# Side-chain swaps in a nanobody against a small primase-like protein

The target is a small primase-like protein, possibly a single domain of it, from Thermoplasmatales archaeon E-plasma.

Target sequence: MQVPVLVEGNHDVEALREIGFKGHIIKINRGLSLDIFAEKIARNFPDVIILMDFDRKGKSIKERLVILLKSYGCNINGDLWDFIMKNYNIKSVEDIPWLVRKVLSDSEFGIKNRF

Starting nanobody: QVQLVESGGGLVRPGGSLRLSCAASGSLSSSNTLGWYRQAPGKQRELVARIYSDGRTFYADSVKGRFTISRDNAKNAVYLQMNSLKPEDTAVYYCNANSRKDLDASYWGQGTQVTVSS

Structure prediction before any mutation:
């Protein structure tokens, strides 16, 4: 089963495609409460990767989603988010293609292959 | 279009067992996530158990260890084996199917009554 990546918006989807991610990407549905959105996700996916923006708002959404998804039986992987937040100074998922080009290392190909 | 029909509900004494069945007709695929929800009078519908297409399961804390969900993809069926039943398990039980292709495509049966009473 492909593990979907949850992102905030269309530009985040485009950024992940630009770096070669070919898996399932799901945007937060702004027309639903986070609770309803999380339940719909958990009904279909036993695992998700969370990749919200790397600012205060993105962190708040991530923290809320982790609680909700876990309560509905969905396992959450925030490792990439945590790694980027700790090691780099970018604010948005849409900046990831720039980050990847700047780092240019074999370890980055390992991260890409995990998607 | 998908139709889900539950069966196996009834009246049982505390400590007893029931097995619920749900048959699907129509265009349901083996990739759908299947589940059981329940609703007691005056309460919100709550998840009981879920089984994903890869066989992984999730149970509500209130039923864990007592209930077992299973699926038979050849028969388009999902089952709920309910053991050690308690009065708190009294509710209408609904079969549910969900699609990875369309997160808004959620299908529900009409429900089957389970009553646990002395």
């Amino acid at each position: 089963m492909q593990v979907p990546v949850l992102v905030e918006g269309n530009h985040d989807v485009e950024a992940l495609r630009e770096i070669g991610f070919k898996g399932h990407i799901i945007k937060i549905n702004r027309g639903l409460s986070l609770d309803i959105f999380a339940e719909k996700i958990a009904r279909n996916f036993p695992d998700v990767i969370i990749l919200m923006d790397f600012d205060r708002k993105g962190k708040s959404i991530k923290e809320r989603l982790v609680i909700l998804l876990k309560s509905y039986g969905c396992n959450i992987n925030g490792d990439l988010w945590d790694f980027i937040m700790k090691n780099y100074n970018i604010k948005s998922v849409e900046d990831i293609p720039w980050l990847v080009r700047k780092v240019l290392s074999d370890s980055e190909f390992g991260i890409k292959n995990r998607f | 279009q998908v139709q889900l029909v539950e069966s196996g509900g009834g009246l049982v004494r505390p400590g007893g067992s029931l097995r619920l069945s749900c048959a699907a007709s129509g265009s349901l695929s083996s990739s759908n996530t299947l589940g059981w929800y329940r609703q007691a009078p005056g309460k919100q519908r709550e998840l009981v158990a879920r089984i994903y297409s890869d066989g992984r399961t999730f149970y509500a804390d209130s039923v864990k260890g007592r209930f077992t969900i299973s699926r038979d993809n050849a028969k388009n069926a999902v089952y709920l084996q309910m053991n050690s039943l308690k009065p708190e398990d009294t509710a209408v039980y609904y079969c549910n199917a969900n699609s990875r292709k369309d997160l808004d495509a959620s299908y529900w049966g009409q429900g089957t009554q389970v009553t646990v009473s002395s």

The site centers on target residues E39 to D47 and K70 to N75. Numbering is sequential along each chain, not by an antibody scheme. All structures and changes in binding here are computed, not measured. Each mutant is built on and compared with the best design so far, called the reference.

## D54Q

In the binder's CDR2, D54 rests against target M1. How does the longer, neutral glutamine fare?

Predicted affinity falls. Q54 only grazes M1 and P46, but new polar contacts appear elsewhere, so the cause is unclear.

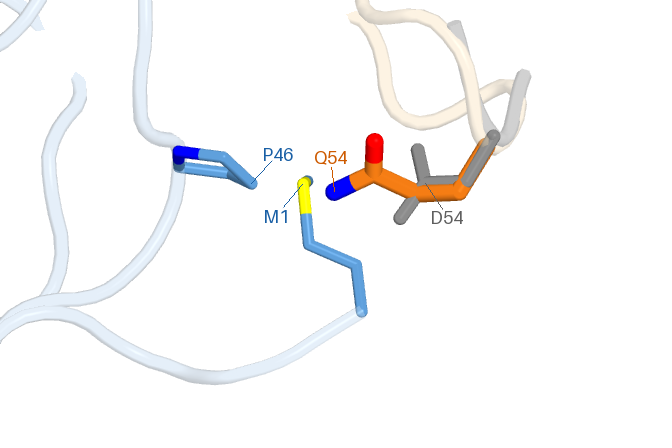
D54Q near target M1 and P46, with the old side chain gray, the new one orange and target residues blue. Throughout, dashed lines are the polar contacts of just the one model drawn; only those that persist from model to model count as bonds in the text.

## R50L, S53Y and N98D

Binder R50 hydrogen-bonds to the backbone of target A42 and Y72, S53 grazes M1, and N98 in CDR3 hydrogen-bonds to R43. What do leucine, tyrosine and aspartate do?

Predicted affinity falls steeply, and no reliable binding arrangement emerges. Leucine cannot make arginine's side-chain hydrogen bonds, but any of the swaps could be responsible.

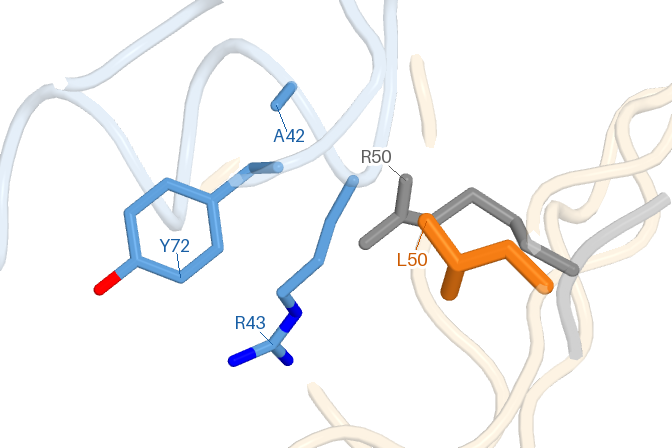
R50L with target A42, R43 and Y72.

## T33S, Y52W and F58Y

Binder T33, in CDR1, and Y52 hydrogen-bond to the target backbone at R43 and A42 respectively, while F58 lies against Y72 and G73. What follows from three conservative swaps?

Predicted affinity rises, and this mutant becomes the reference. Both backbone bonds survive, W52 reaches G73, and Y58's hydroxyl bonds to the backbone of S71. Binder N32 also engages target N44, though R50 loses its backbone bonds. The added ring surface and hydroxyl may both help.

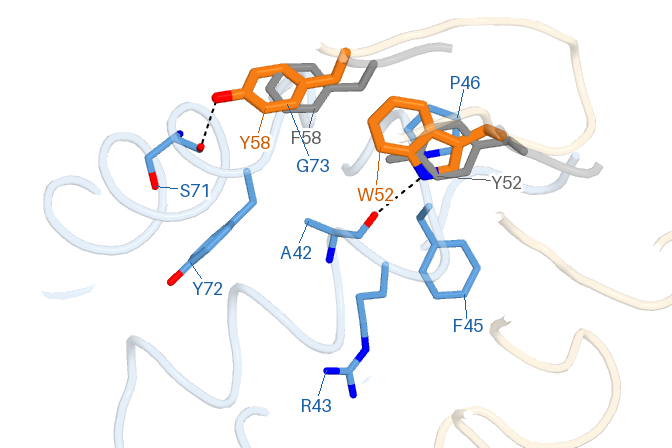
Y52W and F58Y with target A42, R43, F45, P46, S71, Y72 and G73.

## N98A

Binder N98 hydrogen-bonds to target R43 and lies against it. How does alanine compare?

Predicted affinity rises, so A98 is carried forward. It still touches R43, and binder S106 now nestles there too. A small side chain may leave the arginine more room.

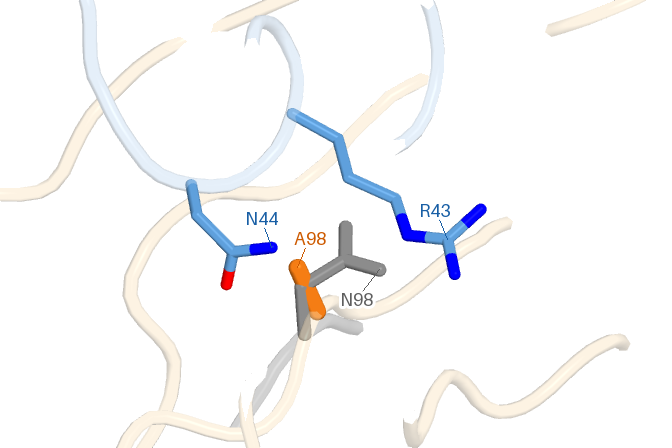
N98A with target R43 and N44.

## R50E, R56S and S106T

Binder R50 and S106 flank target R43, and R56 forms a salt bridge with D47. What happens with glutamate, serine and threonine?

The result is a large fall in predicted affinity, with no dependable placement of the binder. Removing positive charge near target E39 and D47 may contribute.

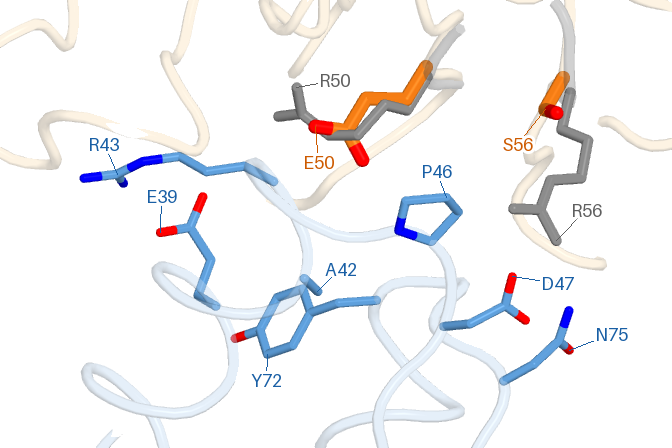
R50E and R56S, overlaid on the reference's pose, with target E39, A42, R43, P46, D47, Y72 and N75.

## S33W and W52V

Binder S33 and W52 bond to the target backbone at R43 and A42. What if the first grows and the second shrinks?

Predicted affinity falls sharply, and the modelled complex is uncertain. Tryptophan may crowd position 33, while valine lacks both W52's ring and its donor group.

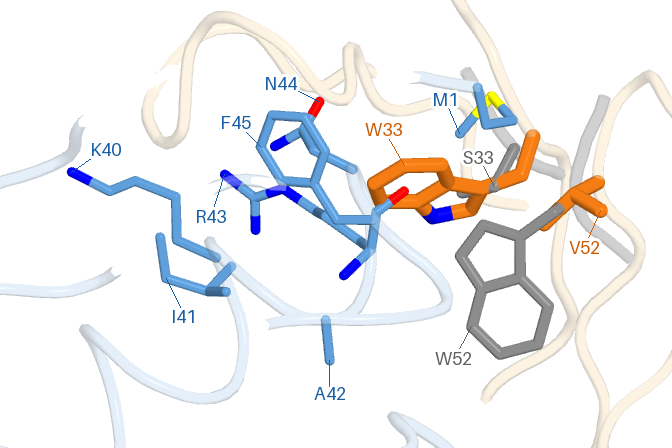
S33W and W52V, overlaid on the reference's pose, with target M1 and K40 through F45.

## S31F and D54N

Binder S31 has no lasting target contact, and D54 touches target M1. What do phenylalanine and asparagine bring?

Predicted affinity rises, and both swaps join the reference. F31 makes no lasting contact and N54 only brushes M1 and P46, but binder R56 gains backbone bonds to target P46 and G73. The benefit may be indirect, and neither swap can be credited alone.

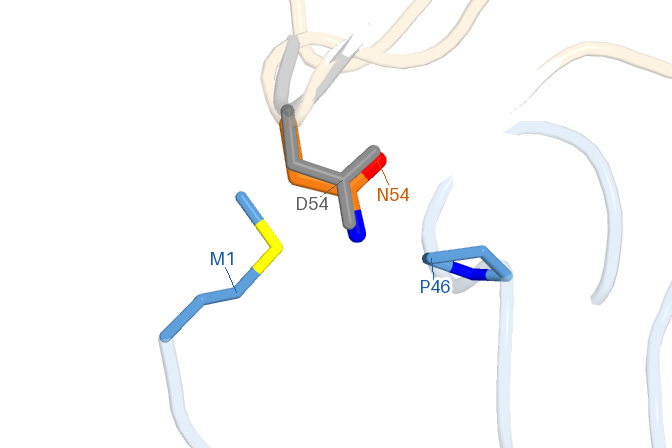
D54N with target M1 and P46.

## Y58E, L103W and A105Y

Binder Y58 engages target S71 through G73, L103 lies on N44 and F45, and A105 grazes R43. How do glutamate and two large rings fare?

Predicted affinity falls a long way. W103 spreads onto I26, K40 and I41, but E58 keeps only G73, Y105 has no lasting contact, and binder D104 loses its salt bridge to target K40. The extra packing apparently cannot offset these losses.

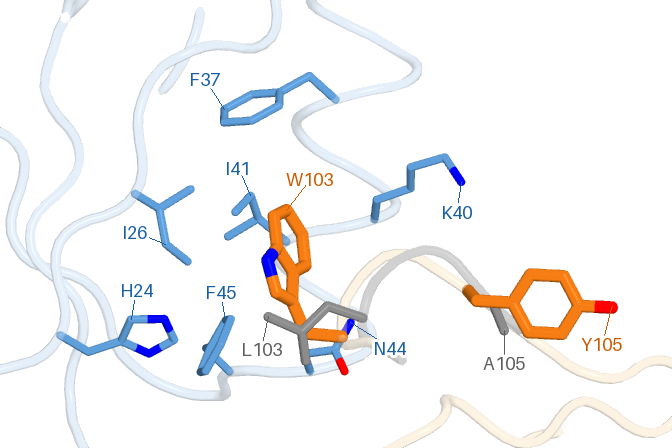
L103W and A105Y with target H24, I26, F37, K40, I41, N44 and F45.

## N32R and A105P

Binder N32 hydrogen-bonds to target N44, and A105 grazes R43. What comes of arginine and proline?

A steep fall in predicted affinity follows. R32 touches N44 and F45 without that bond, and binder L103 loses its backbone bond to N44. Proline makes no lasting contact and may distort CDR3.

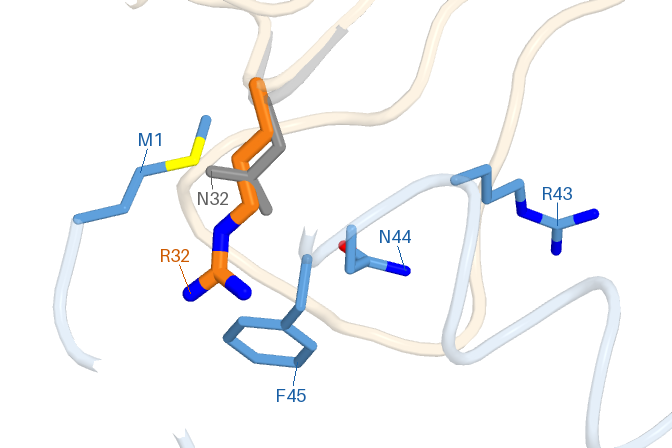
N32R with target M1, R43, N44 and F45.

## R50H and L103S

Binder R50 leans on target R43, and L103 on N44 and F45. What do smaller side chains do?

Predicted affinity falls heavily. H50 still touches R43, but S103 gives up leucine's packing, and binder D104 loses its backbone bond to R43. Uncovering the hydrophobic F45 probably contributes.

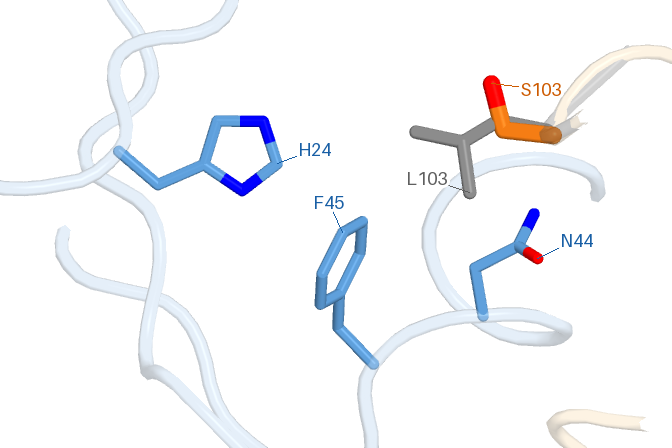
L103S with target H24, N44 and F45.

## R50K

Binder R50 lies against target R43. How does lysine, with the same charge, compare?

Predicted affinity falls. K50 bonds to the backbone of A42 and Y72, but the packing on R43 disappears, as does binder D104's backbone bond to it. Arginine's long reach and flat tip may matter beyond its charge.

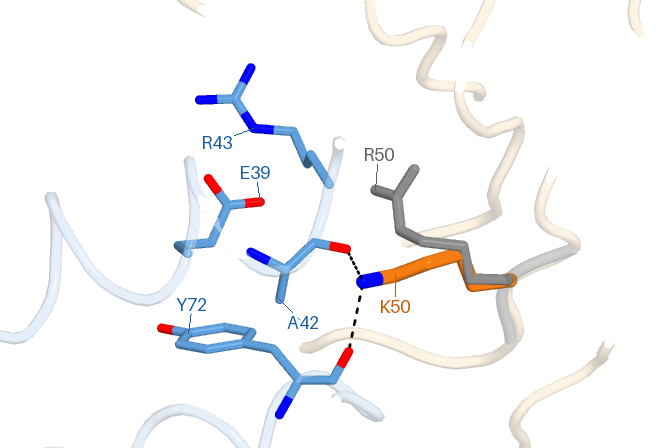
R50K with target E39, A42, R43 and Y72.

## W52Y and L103Y

Binder W52 covers target P46 and G73, and L103 covers N44 and F45. What does tyrosine do at both positions?

Here predicted affinity falls. Y52 keeps the A42 backbone bond but trades G73 for F45, while Y103 loses F45. The earlier side chains may fit these surfaces more closely.

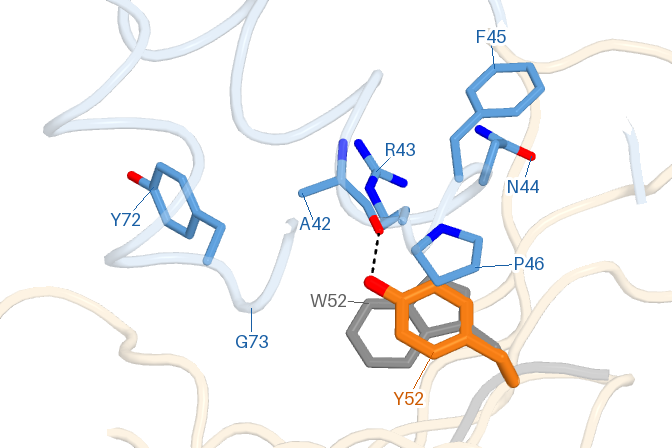
W52Y with target A42 through P46, Y72 and G73.

## S106R

Binder S106 sits against target R43. What does a positive charge do here?

Predicted affinity is essentially unchanged, and the reference stays. R106 forms a salt bridge with target E39 but lies close to R43, so attraction and repulsion may cancel.

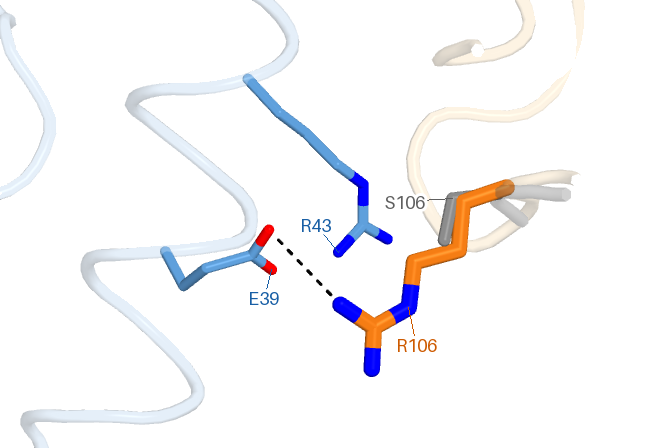
S106R with target E39 and R43.

## Y58I and S99F

Binder Y58 bonds to target S71 and lies on Y72 and G73, while S99 grazes N44. How do two hydrophobic swaps fare?

Predicted affinity falls sharply. I58 retains only G73, and F99 still just grazes N44. Losing the tyrosine's ring and hydroxyl is a likely cause.

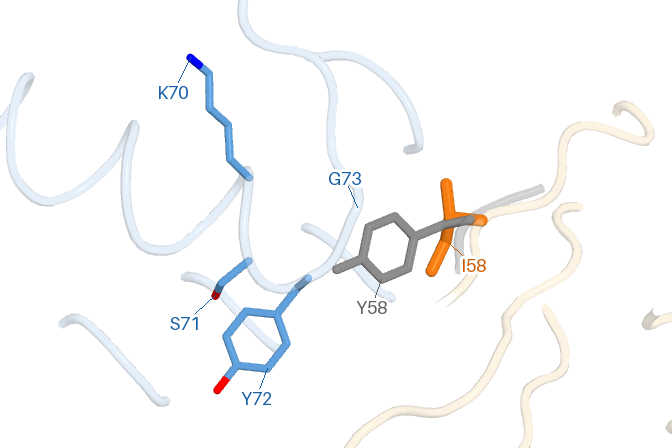
Y58I with target K70 through G73.

## S33T and Y58F

Binder S33 and Y58 bond to the target backbone at R43 and S71. What happens when both revert to their starting residues?

The fall in predicted affinity is large. T33 keeps its bond and F58 its packing, but the S71 bond vanishes, along with binder D104's backbone bond to R43. This suggests the hydroxyl matters, though threonine could share the blame.

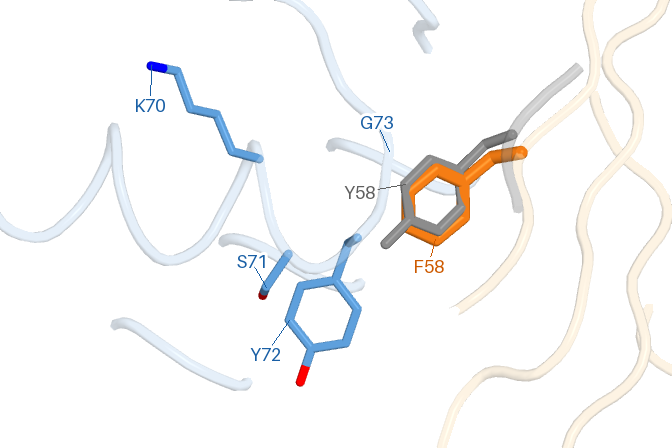
Y58F with target K70 through G73.

## N32Q and S106D

Binder N32 bonds to target N44, and S106 touches R43. What do a longer amide and a negative charge do?

Predicted affinity falls. D106 forms a salt bridge with R43, but Q32 only skims N44 and its neighbors. Glutamine may be too long to reproduce asparagine's bond.

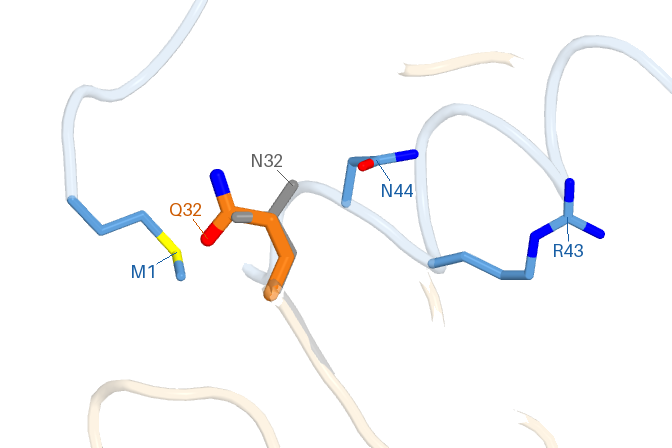
N32Q with target M1, R43 and N44.

## N32L

Binder N32 both touches and hydrogen-bonds to target N44. How does the similarly sized leucine compare?

This swap alone brings a large fall in predicted affinity. L32 still touches N44 but cannot bond to it, and binder D104's backbone bond to R43 goes too. With the arginine and glutamine mutants, this suggests the position needs a short, polar side chain.

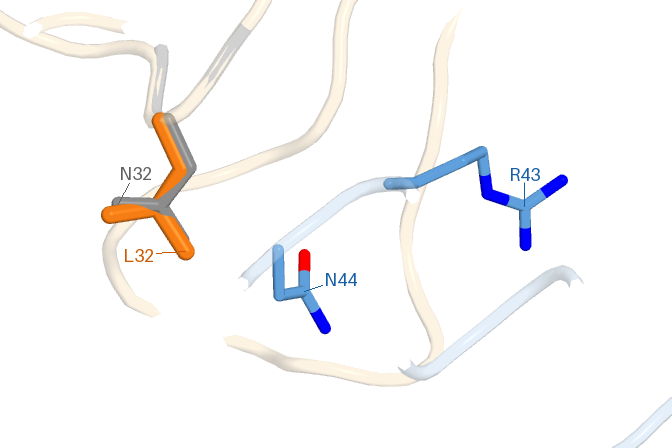
N32L with target R43 and N44.

## W52Y, N54D and R100P

Binder W52 covers target P46 and G73, N54 brushes M1 and P46, and R100 has no lasting contact. What do two reversions and a proline do?

Predicted affinity falls steeply. Y52 loses G73, D54 settles on M1, and P100 grazes N44. Binder R50 gains polar contacts, but R56 and L103 lose bonds to the target backbone, perhaps because both loops shift.

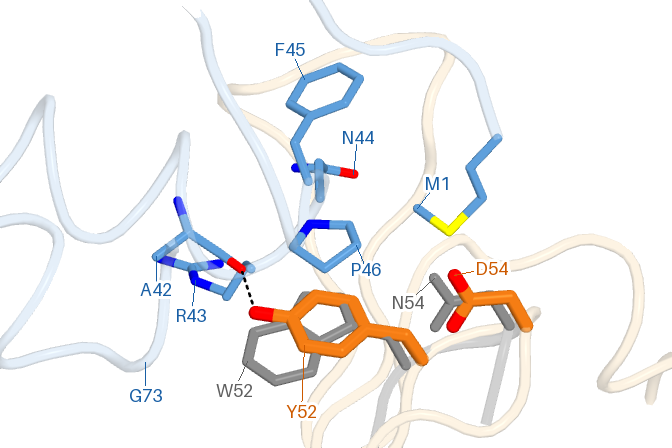
W52Y and N54D with target M1, A42 through P46, and G73.

## What this target wants

The best design carries S31F, T33S, Y52W, D54N, F58Y and N98A. Its modelled interface is confident, and its predicted affinity is far above that of the start.

Final nanobody: QVQLVESGGGLVRPGGSLRLSCAASGSLSSFNSLGWYRQAPGKQRELVARIWSNGRTYYADSVKGRFTISRDNAKNAVYLQMNSLKPEDTAVYYCNAASRKDLDASYWGQGTQVTVSS

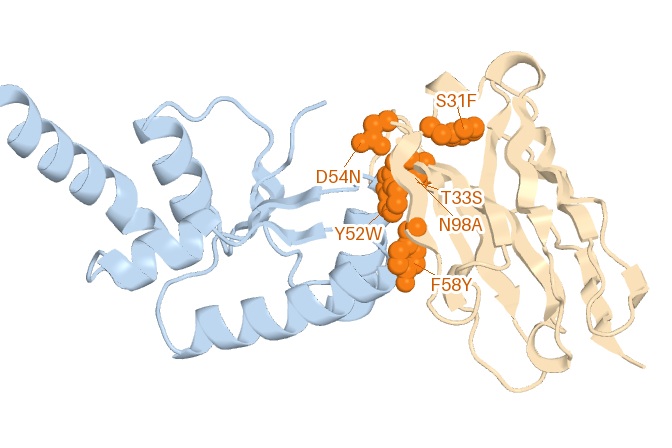
The final complex, with the target pale blue, the binder pale orange and changed side chains as orange spheres.

The predictions favor surrounding target R43 with the binder's small S33 and A98 and its long R50, and meeting target N44 with an asparagine at 32. Swaps on their own support this at 32, 50 and 98.

Elsewhere the evidence comes from combined swaps. It favors binder W52 over target P46 and G73, Y58 for both Y72 packing and the S71 bond, and L103 against F45. Binder R56 and D104 complement the charges of target D47 and K40, and framework Y37 and L47 meet target E39 and Y72.

The predictions argue against replacing binder N32 or R50, lengthening position 54 to glutamine, or removing Y58's hydroxyl, and they give no support to prolines in CDR3. A new salt bridge is not enough to expect a gain, and many weaker mutants lose D104's backbone bond to target R43, so that bond appears worth preserving.